# Side-chain substitutions in an antibody against Holliday junction resolvase

The starting design was an antibody Fv, a pair of heavy and light variable domains, modelled against Holliday junction resolvase.

Target sequence: MKRSFNRDEFVGSLDSRQKGARYERELARKFRAEGYDARRGQQYCGANGDADVVGLPGIHVEAKRVDRLQLQNAMDQAVRDARPGELPAVFHRKNNCKTLVTMRIDDWFKIYREWEAGNEVD

Starting design: VH: QVQLQESGPGLVQPSQSLSITCTVSGFSLKSFNVHWVRQSPGKGLEWLGVISDDGKPFYNAAFISRLSISKDNSKSQVFFKMNSLQTNDTAIYFCVRPRPFSPNFAYWGQGTLVTVSA VL: DVLMTQTPLSLPVSLGDQASISCRSSQTLLLDGYINFLEWYLQKPGQSPKLLIYKASNRFSGVPDRFSGSGSGTDFTLKISRVEAADLGVYYCFQLYDDPYTFGGGTKLEIK

Predicted complex (target, then binder):
């Protein structure tokens, strides 16, 4: 007995890859607007562990464009893939929502202490 | 003072490889990406690729099969290699750096002319 | 790839004239409704290109205010209010919205 072809499953998988690639380009543009020379990390066939978007110094970027994010899994992936000295961060967005950034609390405080130290009290 | 200077062979025969060295000064290659752009009579200005501050190269898809970019941070040199040259690869080749905190191409080398002729 | 189309290819002027150069992109260069990833460069004879305008309308440091950029989305214009001899050369538009980055074909500003 032949297995039937599931058109909806096939189309859904293709749509998810295109959606992910488009989001990575969107993030790269946002980073360029902020003054970073950023681009997608994968050009044709990415190596395992490469950041999804490169050009943000000191940050390992994982990009997730999904409505139901498994956030801890995404964060664990970012931690595994980050290079020494990089802070892992998950950039993620649902349909019709703005991008959020998730980091581990200790890494977030590394950034916060630099921002706080740069402030001047008038 | 930020400077970039290309050094290339001048004349290359068809089917051979091109090697160009970009020597930089006034900044660290660990801190800035370096892009490659060429200018030819047939196609004008073309972006060819970039090597990131961490040493990872990215290429224009039209050239990815024959282009290799690498660098040596300690020598302040970026290396450009392109295989299988044809006559329409005759161009002026530039290395280019963005300005700080902006992706704009503000710092260009003077360019090196490469002629591909039998 | 984003196709960048410049018109005219050649623009003969007299010194003191106003010049206007058009650039059109095959897709939008507009991010978030207000940031256009469009730049203008001038290449004088024998020199490397020099940045004039970024984000469609912002003059780079040292660029005289007789240069102005305008437009949004897919249609952009560079204007020179009073052409000087130092302004002669080839003008290129450039997009950095999508990889690969692409240039327009150039517009040669030259004396009549």
């Amino acid at each position: 007995m032949k297995r039937s072809f599931n058109r909806d499953e096939f189309v859904g998988s293709l749509d998810s890859r295109q959606k992910g690639a488009r989001y990575e380009r969107e993030l790269a543009r946002k980073f360029r607007a902020e003054g970073y020379d950023a681009r997608r990390g994968q050009q044709y066939c990415g190596a395992n562990g490469d950041a999804d978007v490169v050009g943000l110094p000191g940050i390992h970027v994982e990009a997730k464009r999904v409505d139901r994010l498994q956030l801890q899994n995404a964060m664990d992936q970012a931690v595994r893939d980050a290079r020494p000295g990089e802070l892992p961060a998950v950039f993620h967005r649902k349909n019709n929502c703005k991008t959020l950034v998730t980091m581990r609390i200790d890494d977030w405080f590394k950034i916060y202490r630099e921002w706080e130290a740069g402030n001047e009290v008038d | 003072q930020v400077q970039l200077q290309e050094s290339g062979p001048g004349l290359v025969q068809p089917s051979q490889s091109l090697s160009i060295t970009c020597t930089v000064s006034g900044f660290s290659l660990k801190s800035f990406n370096v892009h490659w752009v060429r200018q030819s009579p047939g196609k004008g200005l073309e972006w060819l690729g970039v090597i990131s501050d961490d040493g990872k190269p990215f290429y224009n898809a039209a050239f990815i099969s024959r282009l290799s970019i690498s660098k040596d941070n300690s020598k302040s040199q970026v290396f450009f290699k392109m295989n299988s040259l044809q006559t329409n690869d005759t161009a002026i080749y530039f290395c280019v750096r963005p300005r700080p905190f902006s992706p704009n191409f503000a710092y260009w080398g003077q360019g090196t002319l490469v002629t591909v002729s039998a | 790839d984003v196709l960048m189309t410049q018109t005219p290819l050649s623009l003969p002027v007299s010194l003191g004239d106003q010049a206007s150069i058009s650039c059109r992109s095959s897709q939008t260069l507009l991010l978030d409704g207000y940031i256009n990833f469009l730049e203008w460069y001038l290449q004088k004879p024998g020199q490397s290109p020099k940045l004039l305008i970024y984000k469609a309308s912002n003059r780079f440091s040292g660029v005289p205010d007789r240069f102005s950029g305008s437009g949004s989305g897919t249609d952009f214009t560079l204007k020179i209010s009073r052409v000087e001899a130092a302004d002669l050369g080839v003008y290129y538009c450039f997009q950095l919205y999508d990889d690969p980055y692409t240039f327009g074909g150039g517009t040669k500003l030259e004396i009549k």

All structures, and all verdicts on binding, were computed rather than measured. Numbering runs sequentially along each chain, and antibody residues are labelled heavy or light.

The light chain lay mainly against a helical stretch of the target bearing Arg29, Lys30, Arg32 and Ala33. Light Asp98 and Asp32 formed salt bridges with target Arg29 and Lys30 respectively, while light Phe37 rested against the helix. The heavy chain covered the neighbouring loops. Heavy Asn33 and His35 hydrogen-bonded to target Asp37, heavy Phe58 lay across target Arg39, Gly41 and Val54, and heavy Lys56 paired with target Asp50.

Each trial was made on, and compared with, the best design so far, called the working design.

Trial 1. Grafting light Asp99Glu onto the starting design improved its predicted grip on the target. The aspartate had only grazed target Arg39, whereas glutamate, one methylene longer, packed against it and formed a salt bridge. The extra reach apparently outweighed the loss of a hydrogen bond from light Tyr101 to the same arginine. The substitution was kept.

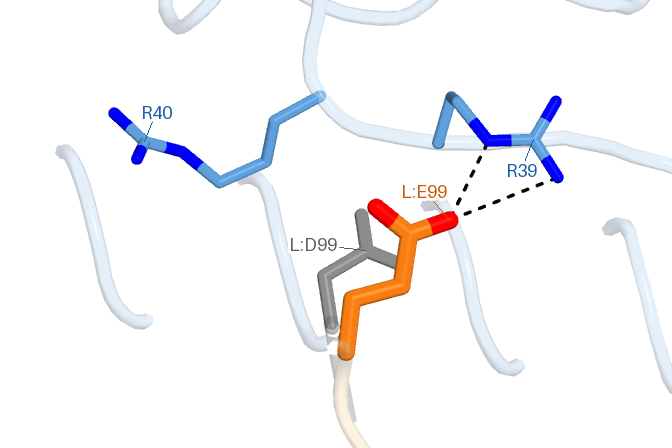
Light Asp99Glu beside target Arg39 and Arg40, with the old side chain gray, the new one orange and target residues blue. The close-ups each come from a single predicted structure, whose polar contacts are dashed; only those that persist from model to model count as bonds in the text.

Trial 2. Two substitutions were made, heavy Asn104Ser and light Tyr97Trp, and the predicted outcome for binding was an improvement. Neither residue at heavy 104 made lasting contact with the target. Light Trp97, like the tyrosine, lay against target Arg29 and hydrogen-bonded through its backbone to target Arg29 and Arg32. A broader ring may suit arginine's flat charged group, but the unchanged contacts did not reveal which substitution helped. Both were carried forward.

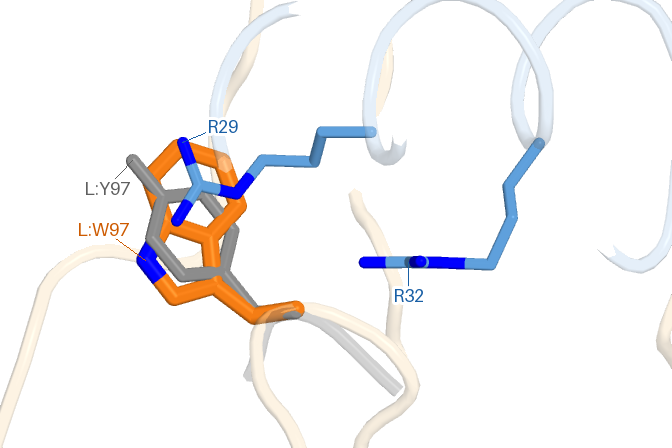
Light Tyr97Trp with target Arg29 and Arg32.

Trial 3. Relative to the working design, heavy Tyr59His, heavy Phe101Asp and light Phe37Tyr made the antibody a far poorer predicted binder. Heavy 59 kept its backbone hydrogen bond to target Gln43, and heavy 101 still only brushed target Gly35. Light Tyr37 gained hydrogen bonds to the backbone of target Arg29 and Ala33 but lost the packing against target Arg32. New hydrogen bonds thus did not guarantee a gain, though no single substitution could be blamed. All were dropped.

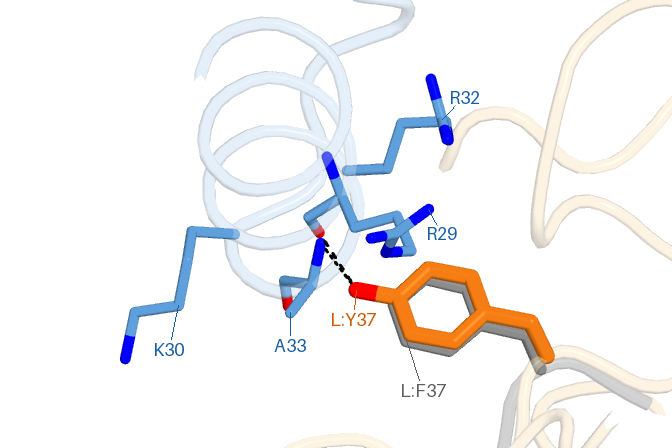
Light Phe37Tyr with target Arg29, Lys30, Arg32 and Ala33.

Trial 4. Heavy Pro103Tyr, light Leu31Thr and light Asp98Gly, set against the working design, gave far weaker computed binding. Heavy Pro103 had nestled against target Arg32 and Gly35, light Leu31 had leaned on target Lys30, and light Asp98 had formed salt bridges with target Arg25 and Arg29. The variant could not be placed reliably on the target, so crowding by tyrosine and lost charge pairing remained only possible causes. It was discarded.

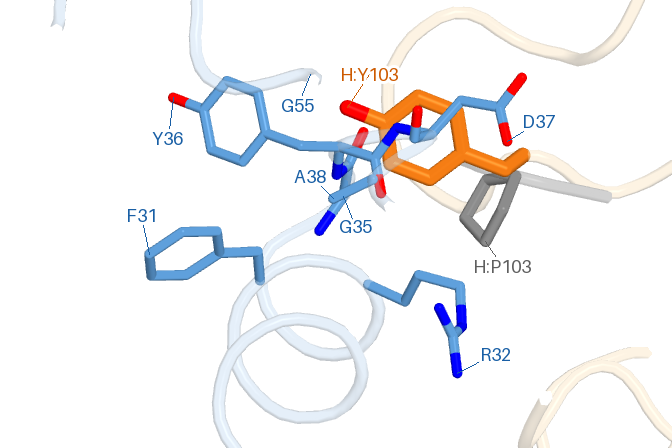
Heavy Pro103Tyr laid onto the earlier design's pose, near target Arg32, Gly35, Tyr36 and Asp37.

Trial 5. The heavy Asn33Gln variant was predicted to bind far worse. Asparagine had hydrogen-bonded to both the backbone and the side chain of target Asp37. Glutamine kept the backbone bond but exchanged the other for one to target Arg39, and heavy Pro98 lost its packing against target Asp37. Since both residues carry an amide, the shorter reach probably fitted this aspartate better. Asparagine stayed.

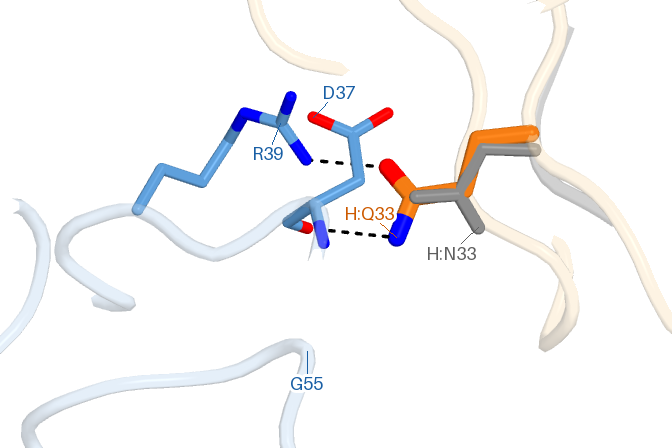
Heavy Asn33Gln with target Asp37, Arg39 and Gly55.

Trial 6. The antibody bearing heavy Phe58Tyr and light Glu99Val fell far short of the working design in predicted binding. Heavy Phe58 had covered target Arg39, Gly41, Gln43 and Val54, and light Glu99 had paired with target Arg39. No trustworthy model of the new complex emerged. Valine cannot form a salt bridge, and tyrosine adds a hydroxyl that can be costly to bury, so either might have hurt. Neither was kept.

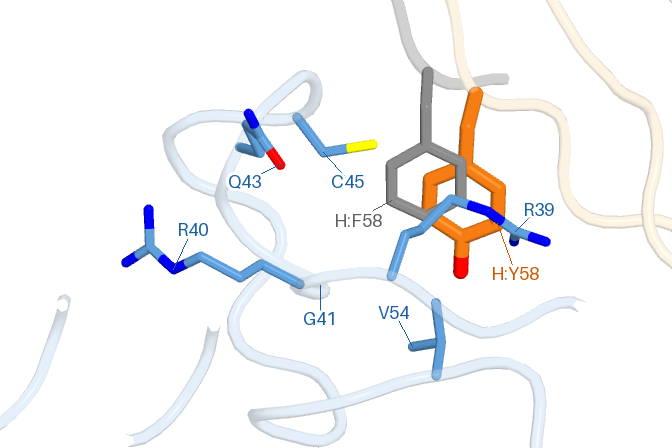
Heavy Phe58Tyr among target Arg39, Gly41, Gln43 and Val54.

Trial 7. Introducing heavy Pro103Lys, light Phe37Leu and light Tyr101Asn into the working design greatly loosened its modelled grip. Each original residue had packed against target Arg32, and none of the replacements did. The lysine also brought a positive charge close to target Arg32 and Arg39, while heavy Asn33 lost part of its hold on target Asp37. Repulsion and lost packing plausibly both contributed, and the set was rejected.

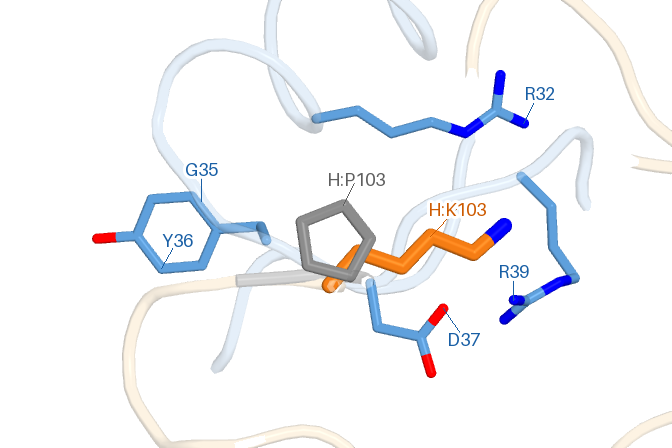
Heavy Pro103Lys with target Arg32, Gly35, Asp37 and Arg39.

Trial 8. The antibody received heavy Tyr59His, light Leu31Ile and light Asp32Ser, and the computed result was a steep decline in binding. Heavy Tyr59 had bonded to target Gln43 through its backbone, while light Leu31 and Asp32 had held target Lys30 by packing and a salt bridge. The variant's placement was too uncertain to interpret. Removing the lysine's acidic partner was a reasonable suspect, but was not tested alone. The working design stood.

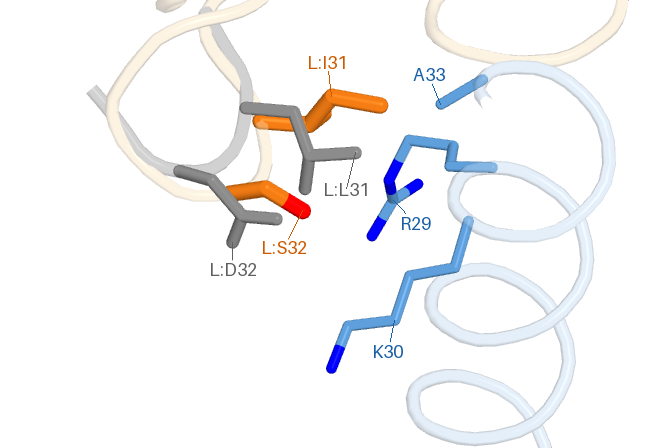
Light Leu31Ile and Asp32Ser with target Arg29, Lys30 and Ala33.

Trial 9. Compared with the working design, light Leu31Gly made the antibody a poorer binder in the prediction. Leucine had rested on target Lys30, whereas glycine made no stable contact. Neighbouring light Asp32 also lost its salt bridge to that lysine and sat near the like-charged target Glu26. This suggested that leucine helped position its loop as well as touching the target, and it was retained.

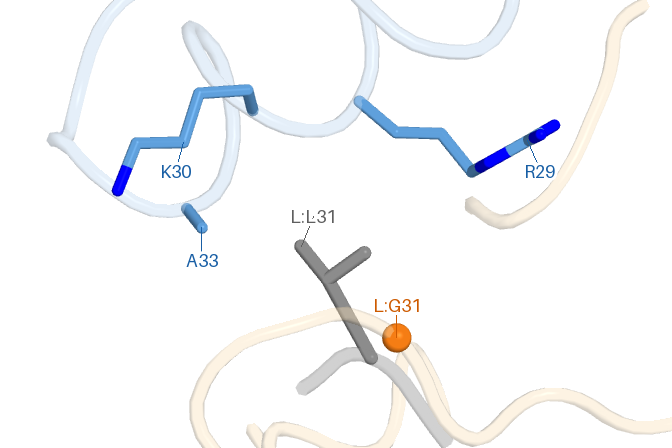
Light Leu31Gly with target Arg29, Lys30 and Ala33.

Trial 10. Heavy Phe58Leu with light Trp97Asp, versus the working design, came out far weaker in predicted binding. The pair removed one aromatic ring from the target patch around Arg39 and Val54 and another from target Arg29. An aspartate near arginine might seem attractive, but it offers little surface for packing. With no dependable structure for the variant, lost packing was only a likely explanation. Both substitutions were dropped.

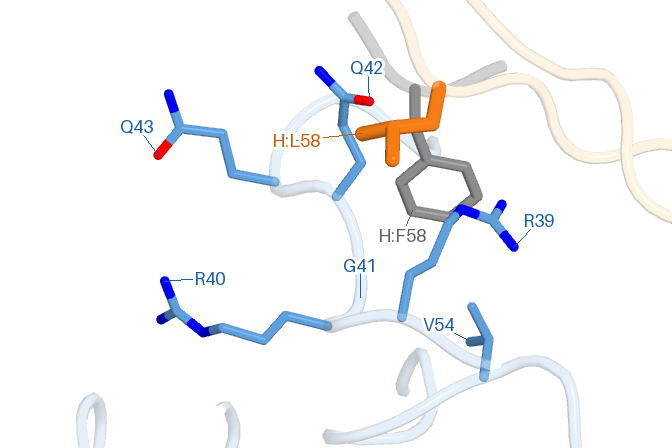
Heavy Phe58Leu among target Arg39, Gly41, Gln43 and Val54.

Trial 11. The heavy Lys56Arg variant was expected to bind about as well as the working design. Arginine preserved the salt bridge to target Asp50 and packed against target Val54 instead of that aspartate, but it also lay near the positive target Arg83. The shared charge presumably did the main job, with the other effects cancelling. Lysine remained.

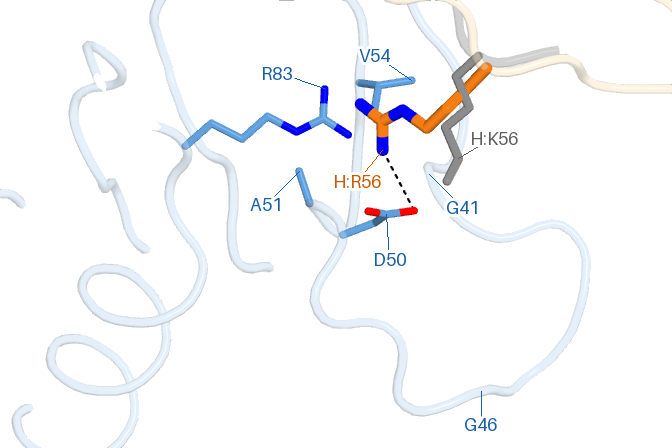
Heavy Lys56Arg with target Asp50, Val54 and Arg83.

Trial 12. The antibody carrying heavy Phe58Tyr and light Glu99Gly underperformed the working design by a wide predicted margin, and its position on the target was unresolved. As in trial 6, the ring lying on target Arg39 gained a hydroxyl while that arginine lost its glutamate partner. Because both trials combined these changes, neither showed whether tyrosine alone would be tolerated. The pair was set aside.

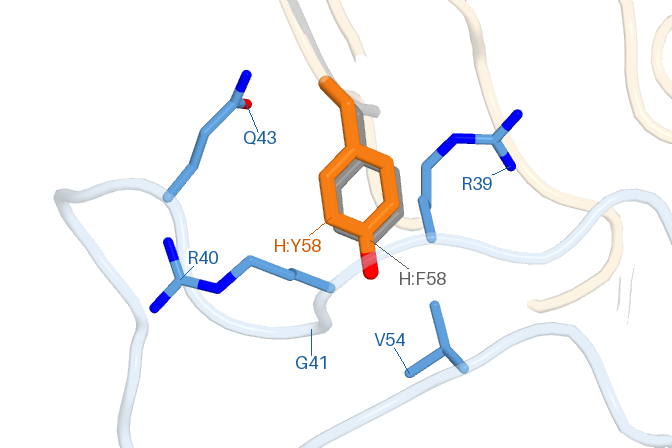
Heavy Phe58Tyr laid onto the earlier design's pose, near target Arg39, Gly41, Gln43 and Val54.

Trial 13. Grafting light Lys55Tyr onto the working design loosened its predicted grip. Lysine had hydrogen-bonded to the backbone of target Ala33, and tyrosine reached the backbone of both target Arg32 and Ala33, so the contacts did not explain the decline. A positive charge may simply suit the carbonyls near the end of a helix. Lysine was kept.

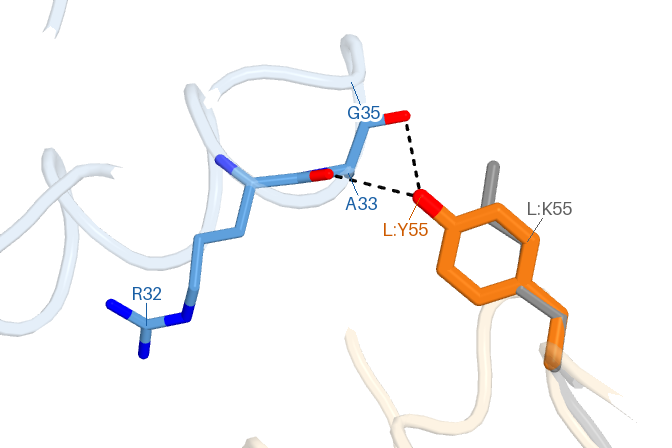
Light Lys55Tyr with target Arg32, Ala33 and Gly35.

Trial 14. Heavy Arg99Gly, heavy Pro100Val and light Leu96Asn were made together, and the outcome was an improvement in predicted binding. Neither heavy position touched the target steadily before or after, and light 96 kept its backbone hydrogen bond to target Arg32. Elsewhere, light Lys55 gained packing against target Ala33, and light Tyr101 lost its packing against target Arg32. These shifts offered no clear cause, though shedding a positive charge near a basic surface or reshaping the third heavy-chain loop might have helped. All three joined the working design.

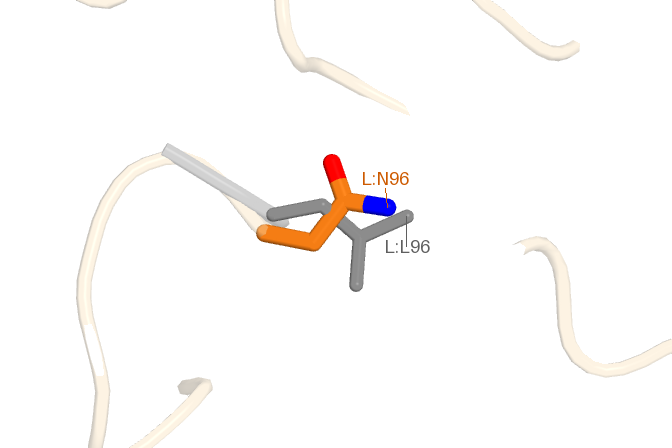
Light Leu96Asn, with no target residue near enough to be drawn.

Trial 15. Relative to the working design, heavy Ser102Asn and light Trp97Arg produced a poorer predicted binder. Heavy Ser102 had shared a backbone-to-backbone hydrogen bond with target Gly35, which asparagine scarcely touched. Light Arg97 kept the backbone bonds and packing of tryptophan but set its positive charge beside target Arg29. Either the lost bond or the repulsion could have been responsible, and neither substitution was adopted.

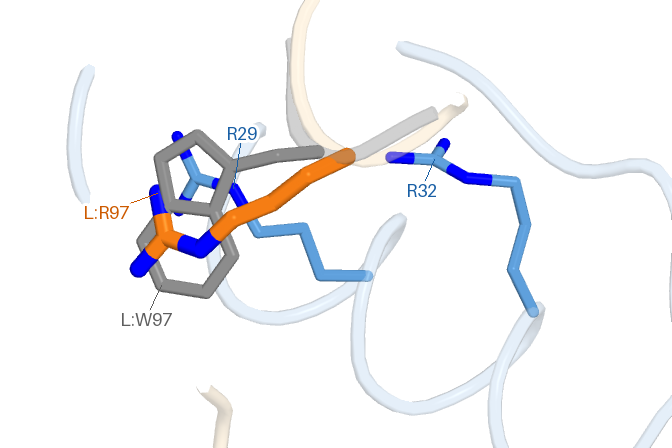
Light Trp97Arg with target Arg29 and Arg32.

The best design overall came from trial 14. It carried heavy Arg99Gly, Pro100Val and Asn104Ser with light Leu96Asn, Tyr97Trp and Asp99Glu. It was predicted to bind far better than the starting design, and its interface was modelled with confidence.

Final design: VH: QVQLQESGPGLVQPSQSLSITCTVSGFSLKSFNVHWVRQSPGKGLEWLGVISDDGKPFYNAAFISRLSISKDNSKSQVFFKMNSLQTNDTAIYFCVRPGVFSPSFAYWGQGTLVTVSA VL: DVLMTQTPLSLPVSLGDQASISCRSSQTLLLDGYINFLEWYLQKPGQSPKLLIYKASNRFSGVPDRFSGSGSGTDFTLKISRVEAADLGVYYCFQNWDEPYTFGGGTKLEIK

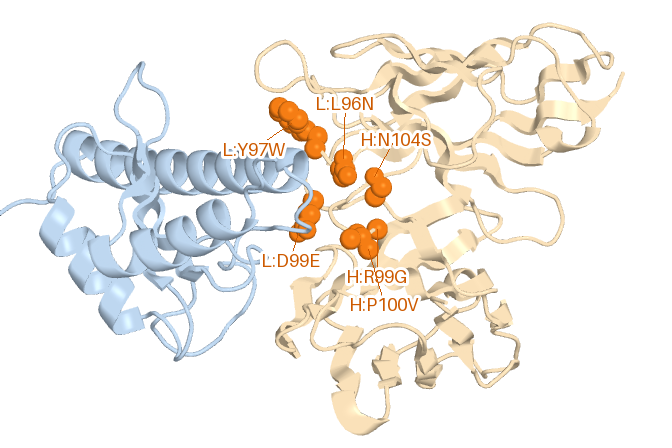
The whole final complex, with the target pale blue, the antibody pale orange and side chains that differ from the start as orange spheres.

On this arginine-rich site, the predictions favored acidic side chains that reached their partners: light Glu99 for target Arg39, light Asp98 for target Arg29 and light Asp32 for target Lys30. Of these, only the glutamate was tested alone. The target's own acids called for other partners, with the short amide of heavy Asn33 and the ring of heavy His35 meeting target Asp37, and either lysine or arginine at heavy 56 meeting target Asp50.

Around those polar pairs, the favored designs kept aromatic rings at heavy 58, light 37 and light 97, a compact proline at heavy 103, leucine at light 31 and lysine at light 55. They also preserved the backbone hydrogen bonds of heavy 102, light 96 and light 97. The predictions argued against lengthening heavy 33, stripping the side chain from light 31 or placing tyrosine at light 55. Less directly, since the evidence came from combined substitutions, they also argued against removing acidic partners or aromatic packing, and against adding positive charge beside target Arg29, Arg32 or Arg39.